Nanobody substitutions at a strand edge of TrkA

How does a binder grip a surface where the polar backbone of a beta strand lies among hydrophobic side chains, amides and carboxylates? Covering a polar group costs it its water, so the binder has to offer something in return. That is the problem at this site on the RCK N-terminal domain of TrkA, the Trk system potassium uptake protein of Haemophilus influenzae. All structures and binding effects here are computed, and none has been measured.

Target sequence: YKRVMIVGGGNVAFGVAKRLENSCTVKLIERDSNRAQALAEKLPKTLVFNGDASDQNLLFEEHIESVDVFLSLSSDDEANIMSALLAKRLGAKKAMVLIQRIAYINLIQGGTIDIAV

Starting nanobody: DVQLVESGGGLVQPGGSLRLSCAASGFTFSGHAMGWFRQAPGKEREFIGAIDRSGDKTYYAISERGRFTISRDNSKNTLYLQMNSLRPEDTAVYYCAASRLSWAKMGREEYLRYWGQGTLVTVSS

This is the structural model for those sequences.
């Protein structure tokens, strides 16, 4: 019974959604309309939203408080961190972020969100 | 207060045409994909098709080949369904729906948040 919410529409987010969509309820948020459409066509079971992860109305409409794992997987480390912190504050059970800059890893270790590789 | 109100239903003869409207209020219409559904008596609700938030792209269920056209006018907050060459099996209650889902996913009706009340279309001689 895993409910997963993913932010981002790049190759990492696609790969994770593709692996999980048959065993989990996967919702993916992508800001770019064309990329969201392309992802929706390639991910038969994933619910792909055209929107922004900072949009609290979208997060509440899609029941962020019931999300088991929130994954910030965009290419923007700062946006990933901010989205994960917001998701945890809004009630997501676990939040993980993709971080590429080592300095940011040191800043958030031991906090409320986990780092994904 | 989100509202979707369908109109334009009624009695029409086989082979006829009908244009349905769906008037939207209480949300940013141009930020949402829109879809049309129908439910015939005794049957499950059926997806007809969807249109993206700009109106540039449409997606139709395979069963509705070429007889139905979805359009929208964002300046009037209105969604349309043009139905041509109507048959008795098109008799149903027709519903519009709105979502922030990608328009390619609008067929997942259990995840659509906003629905109209429906308008009845009867095709009979």
């Amino acid at each position: 019974y895993k409910r997963v919410m993913i932010v981002g529409g790049g190759n990492v987010a696609f790969g994770v959604a593709k692996r999980l969509e048959n065993s989990c309820t996967v919702k993916l948020i992508e800001r770019d309309s064309n990329r969201a459409q392309a992802l929706a066509e390639k991910l038969p079971k994933t619910l792909v939203f055209n929107g922004d992860a900072s949009d609290q109305n979208l997060l509440f409409e899609e029941h962020i408080e019931s999300v088991d794992v929130f994954l910030s997987l965009s290419s923007d480390d700062e946006a990933n961190i901010m989205s994960a912190l917001l998701a945890k504050r809004l009630g997501a059970k676990k939040a993980m972020v993709l971080i590429q800059r080592i300095a940011y890893i040191n800043l958030i270790q031991g906090g409320t969100i986990d780092i994904a590789v | 207060d989100v509202q979707l109100v369908e109109s334009g239903g009624g009695l029409v003869q086989p082979g006829g045409s009908l244009r349905l409207s769906c008037a939207a209020s209480g949300f940013t219409f141009s930020g949402h994909a829109m879809g049309w559904f129908r439910q015939a008596p005794g049957k499950e609700r059926e997806f007809i098709g969807a249109i993206d938030r700009s109106g540039d792209k449409t997606y139709y269920a395979i069963s509705e080949r070429g007889r139905f056209t979805i359009s929208r006018d964002n300046s009037k907050n209105t969604l349309y369904l043009q139905m041509n060459s109507l048959r008795p099996e098109d008799t149903a209650v027709y519903y519009c729906a709105a979502s922030r889902l990608s328009w390619a996913k609008m067929g997942r009706e259990e995840y659509l948040r906003y629905w109209g009340q429906g308008t009845l279309v009867t095709v009979s001689s």

Numbering runs sequentially along each chain and follows no antibody scheme. Every substitution is in the nanobody, and each variant is built on and compared with the best design so far.

The first variant changes arginine 100 to threonine in CDR3. The arginine pairs backbones with target Asn50, forms salt bridges with Asp55 and Glu61, and rests against Leu58. The predicted effect is strongly negative. No reliable binding arrangement emerges, plausibly because threonine has neither the charge nor the reach to engage those carboxylates.

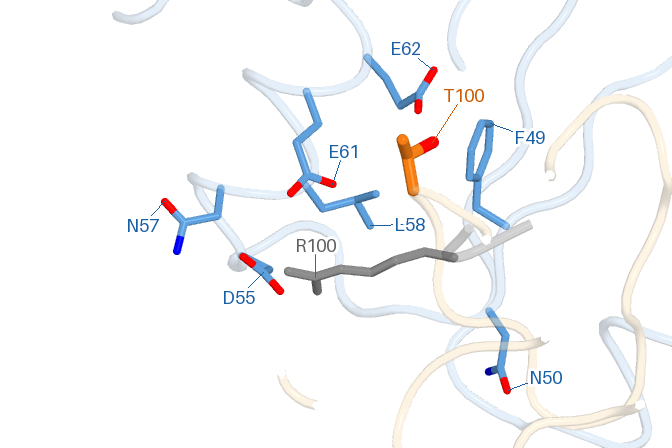
Arginine 100 to threonine, overlaid on the earlier pose, with the old side chain gray, the new one orange and target residues, including Asn50, Asp55 and Glu61, blue. These views use one predicted model apiece and draw its polar contacts as dashes; a bond that most other predictions lack is treated as absent in the text.

Next comes lysine 57 to glutamine in CDR2, where the lysine only grazes target Asn34. The predicted effect is neutral, and lysine stays. Glutamine just brushes target Gln37, so one marginal contact seems to replace another.

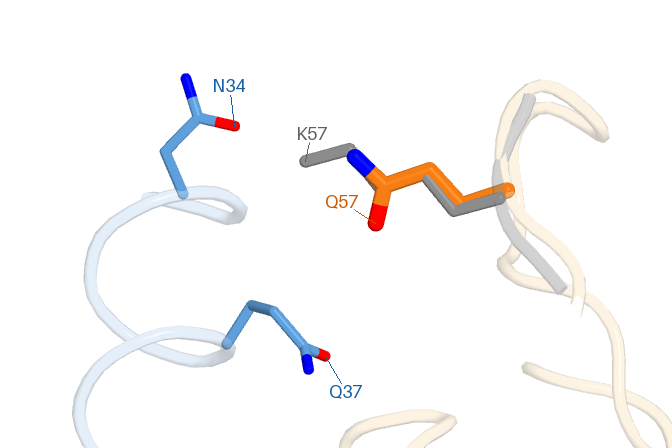
Lysine 57 to glutamine, beside target Asn34 and Gln37.

Leucine 101 to serine alters a CDR3 residue that lies against Leu47 and Phe49 of the target strand. Here the predicted effect is negative. Serine hydrogen-bonds to target Glu61 and the nanobody shifts. Its Arg53 and Arg100 lose their bonds to target Asn50, although Ser102 gains one, and Arg100 trades target Asp55 for Glu62 while approaching the like-charged Lys27. The leucine's hydrophobic contact probably keeps the loop in register.

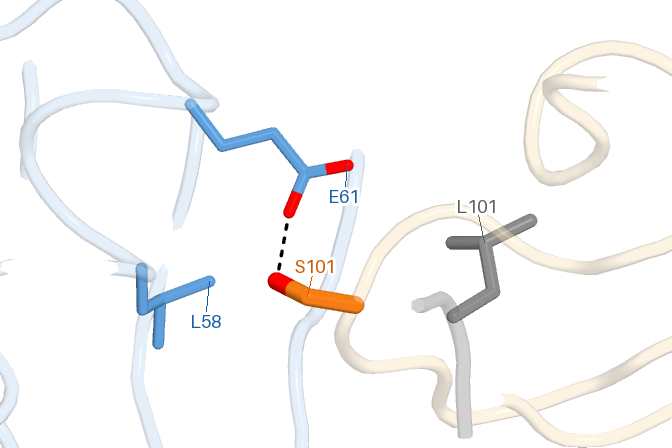
Leucine 101 to serine, with the old binder overlaid on the new pose near target Leu58 and Glu61.

Another variant combines arginine 100 to asparagine with tryptophan 103 to serine. The arginine engages target Asn50, Asp55, Leu58 and Glu61, while the CDR3 tryptophan leans on Gln37 in a target helix. The pair has a large negative predicted effect. There is no dependable structure to inspect. Both replacements are smaller and may leave the surface uncovered, but their shares of the loss cannot be separated.

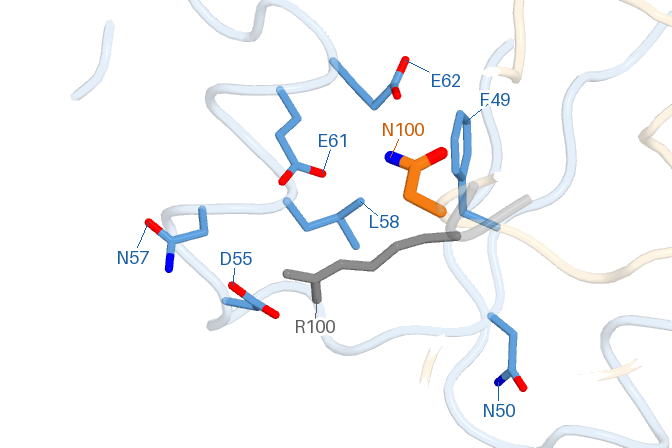
Arginine 100 to asparagine, overlaid on the earlier pose near target Asn50, Asp55 and Glu61.

Histidine 32 to tyrosine, in CDR1, comes together with tryptophan 103 to tyrosine. The histidine has no stable target contact, and the tryptophan touches target Gln37. The predicted effect is positive, making this the best design so far. Tyr32 hydrogen-bonds to target Glu61, while Tyr103 keeps the packing against Gln37 and adds a hydrogen bond to it. A ring with a hydroxyl seems to suit these polar partners, though neither substitution is tested alone.

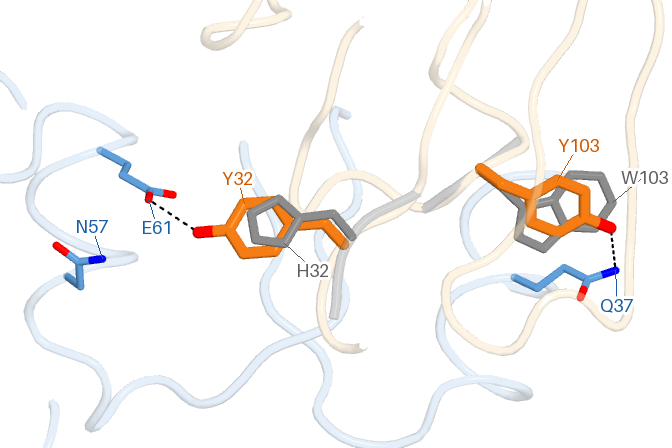
Histidine 32 to tyrosine and tryptophan 103 to tyrosine, with target Gln37, Asn57 and Glu61.

At the end of CDR3, tyrosine 114 to proline replaces a side chain that lies against target Glu61 and hydrogen-bonds to it. The effect is predicted to be negative. Proline makes no lasting contact, and the nanobody's Tyr32 also loses its bond to Glu61, suggesting that the tyrosines support each other around this glutamate.

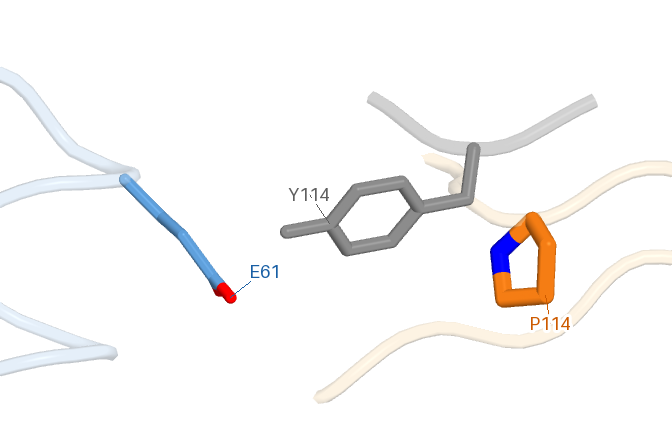
Tyrosine 114 to proline, beside target Glu61.

Tyrosine 114 to glycine changes the same partner of target Glu61. This gives a strongly negative predicted effect. Glycine has no steady hold on the target, and a new salt bridge from the nanobody's Arg113 to Glu61 does not compensate. Since rigid proline and flexible glycine both fall short, the missing phenol is the likely common cause.

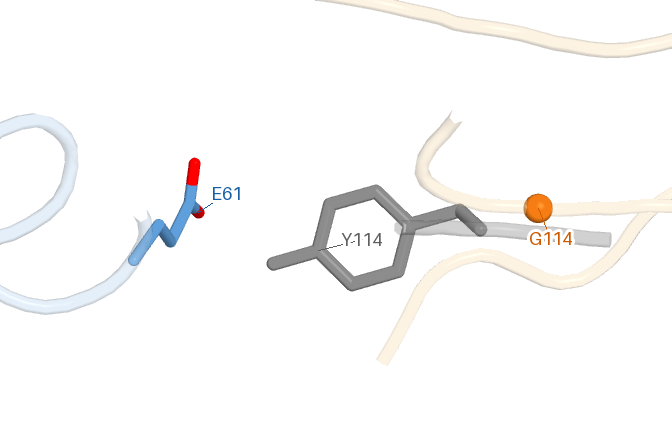
Tyrosine 114 to glycine, beside target Glu61.

With arginine 100 to leucine, the residue replaced is one that now pairs backbones with target Asn50, bridges to Asp55 and touches Leu58. The predicted effect is negative by a wide margin, and the complex cannot be modelled with confidence. Leucine could in principle supply hydrophobic contact, but like threonine and asparagine it lacks the long, positively charged side chain that Asp55 appears to call for.

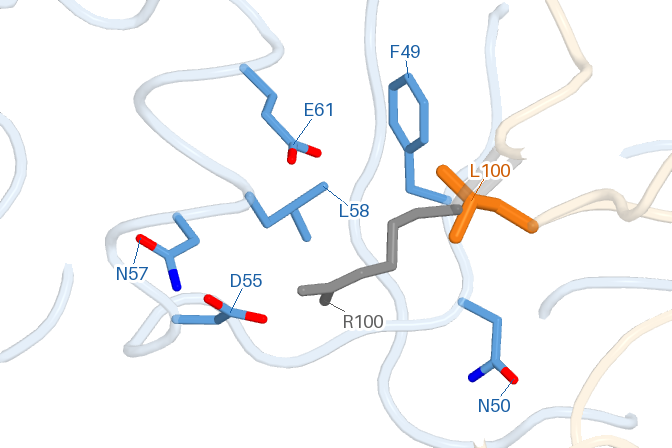
Arginine 100 to leucine, near target Asn50, Asp55 and Leu58.

In CDR2, arginine 53 to tyrosine is paired with lysine 57 to serine. The arginine hydrogen-bonds to target Asn50, and the lysine now rests on Gln37. Together they have a negative predicted effect. Tyr53 instead packs against and hydrogen-bonds to target Ser33, while Ser57 finds no steady partner. Losing either original contact could account for the decline.

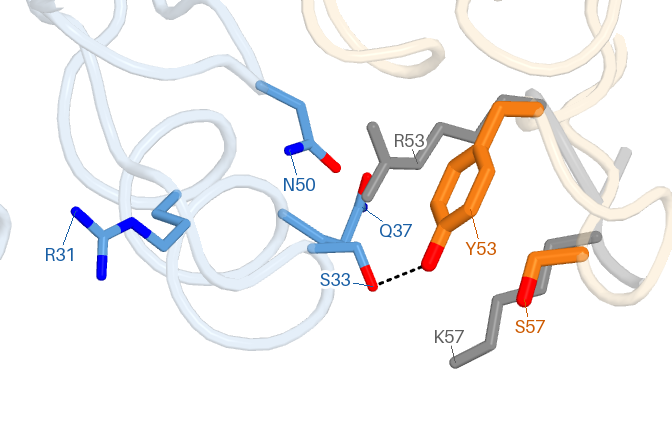
Arginine 53 to tyrosine and lysine 57 to serine, with target Ser33, Gln37 and Asn50.

Lysine 105 to glutamine changes a CDR3 residue that touches target Ala40 and hydrogen-bonds to the backbone of Ala40, Leu43, Pro44 and Thr46, where the helix runs into a loop. The predicted effect is positive, and glutamine is carried forward. It still touches Ala40 and bonds to the backbone of Thr46 and Val48. The nanobody's Arg53 also gains bonds to the target backbone at Arg31 and Asn50, as does its Arg108 at Pro44. An amide both donates and accepts hydrogen bonds and is cheaper to desolvate than lysine, which may suit the strand edge.

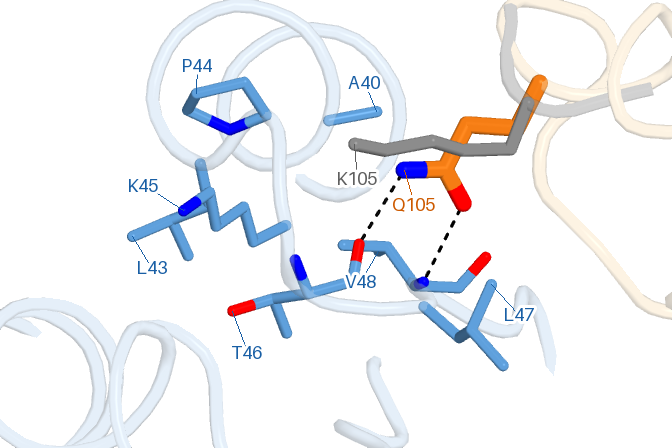
Lysine 105 to glutamine, with target Ala40, Pro44, Thr46 and Val48.

Serine 102 to leucine alters a CDR3 residue whose backbone pairs with that of target Val48. The predicted effect is roughly neutral, so serine stays. Leucine keeps the pairing and reaches target Ala36 and Gln37, but the nanobody's Tyr103 loses its hold on Gln37 and its Gln105 leaves Ala40. Gains and losses apparently cancel.

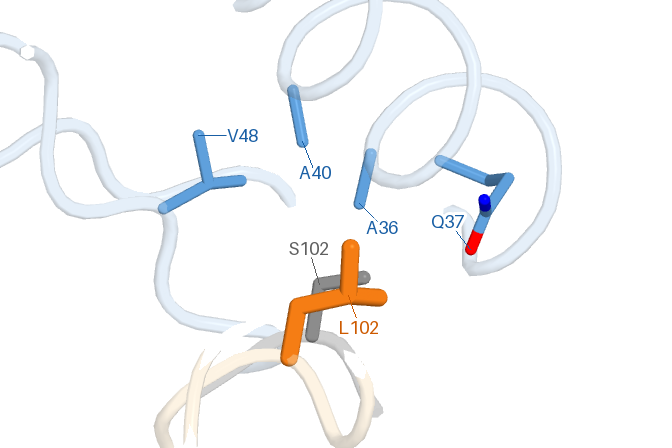
Serine 102 to leucine, with target Ala36, Gln37, Ala40 and Val48.

Glutamine 105 to isoleucine is tried with arginine 108 to tyrosine, both in CDR3. The glutamine touches target Ala40 and bonds to the backbone of Thr46 and Val48, and the arginine bonds to that of Pro44. The predicted effect is sharply negative, with no trustworthy placement of the nanobody. Isoleucine's side chain cannot hydrogen-bond and may leave target backbone unsatisfied, but the tyrosine could also contribute.

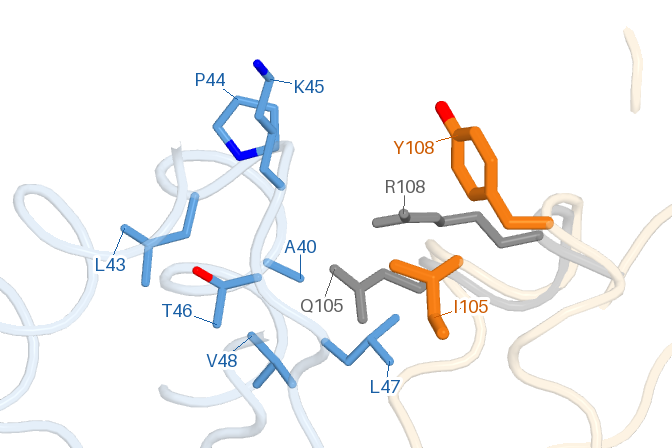
Glutamine 105 to isoleucine and arginine 108 to tyrosine, overlaid on the earlier pose near target Pro44, Thr46 and Val48.

Leucine 101 to tyrosine comes with tyrosine 111 to phenylalanine. Both original CDR3 residues lie against target Leu47, and the leucine also meets Phe49. A large negative effect is predicted. No convincing complex forms in the model, so contacts cannot explain the result. A ring at position 101 may crowd the strand, although the lost hydroxyl at 111 cannot be ruled out.

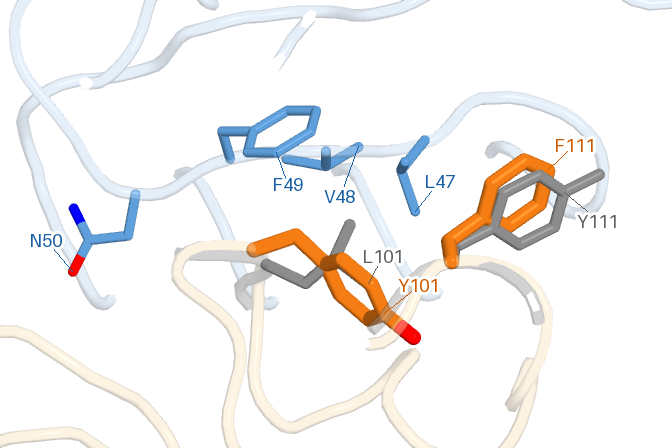
Leucine 101 to tyrosine and tyrosine 111 to phenylalanine, overlaid on the earlier pose near target Leu47 and Phe49.

Alanine 104 to isoleucine changes a CDR3 residue in light contact with target Gln37. Its predicted effect is positive, and it joins the best design so far. Isoleucine settles against target Gln37, Ala40 and Glu41. It probably covers the alanine methyl and the nonpolar stems of the neighbouring side chains, a stretch of helix largely beyond the old residue's reach.

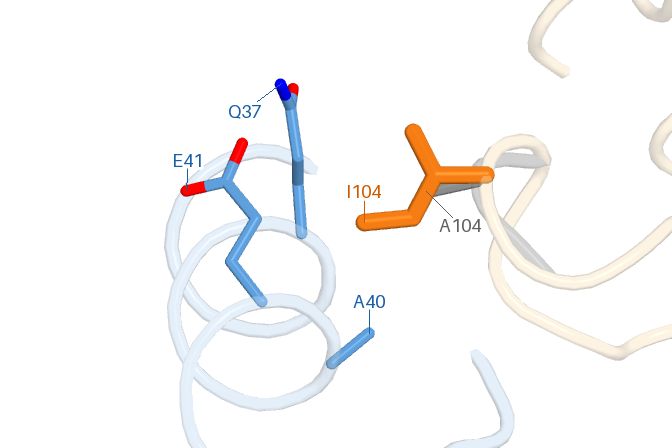
Alanine 104 to isoleucine, with target Gln37, Ala40 and Glu41.

Serine 102 to leucine is then tried with Ile104 present, the serine still pairing backbones with target Val48. This time the predicted effect is negative. Leucine again keeps the pairing and touches target Ala36 and Gln37, but the nanobody's Ile104 comes off Gln37, its Arg53 stops packing against Asn50, and its Lys57 loses a hydrogen bond to Asn34. Leucine seems to compete with its neighbours for the helix, which may cost more once isoleucine occupies that surface.

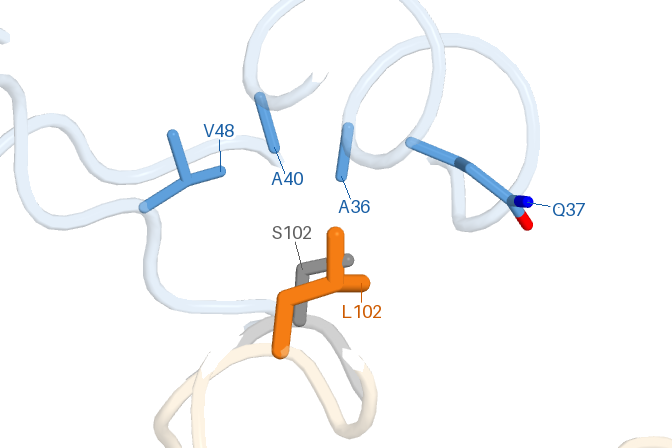
Serine 102 to leucine, beside target Ala36, Gln37, Ala40 and Val48.

The best design overall carries histidine 32 to tyrosine, tryptophan 103 to tyrosine, alanine 104 to isoleucine and lysine 105 to glutamine. Its predicted binding is far better than that of the starting nanobody, and its interface is modelled with confidence.

Final nanobody: DVQLVESGGGLVQPGGSLRLSCAASGFTFSGYAMGWFRQAPGKEREFIGAIDRSGDKTYYAISERGRFTISRDNSKNTLYLQMNSLRPEDTAVYYCAASRLSYIQMGREEYLRYWGQGTLVTVSS

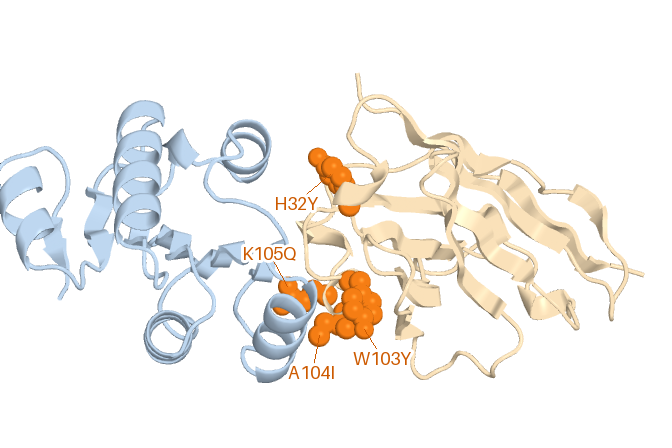
The whole final complex, with the target pale blue, the nanobody pale orange and side chains that differ from the start as orange spheres.

Against this target, the predictions favor a CDR3 that runs along the strand edge, with binder positions 100 and 102 pairing backbones with target Asn50 and Val48. They favor arginine at 100 to reach target Asp55, leucine at 101 to cover Leu47 and Phe49, and a small residue such as serine at 102. Toward the target helix, they prefer a hydrophobic isoleucine at 104, followed by glutamine at 105 to satisfy exposed backbone. Tyrosine at 114 suits target Glu61, and tyrosines at 32 and 103, supported only as a pair, meet Glu61 and Gln37. The binder's Arg53, Arg108 and Tyr111 are reasonable to keep, though none is tested alone.

The predictions argue against shorter, neutral residues at 100, serine at 101, removing the ring at 114, and adding bulk at 102 where neighbouring side chains already cover the helix.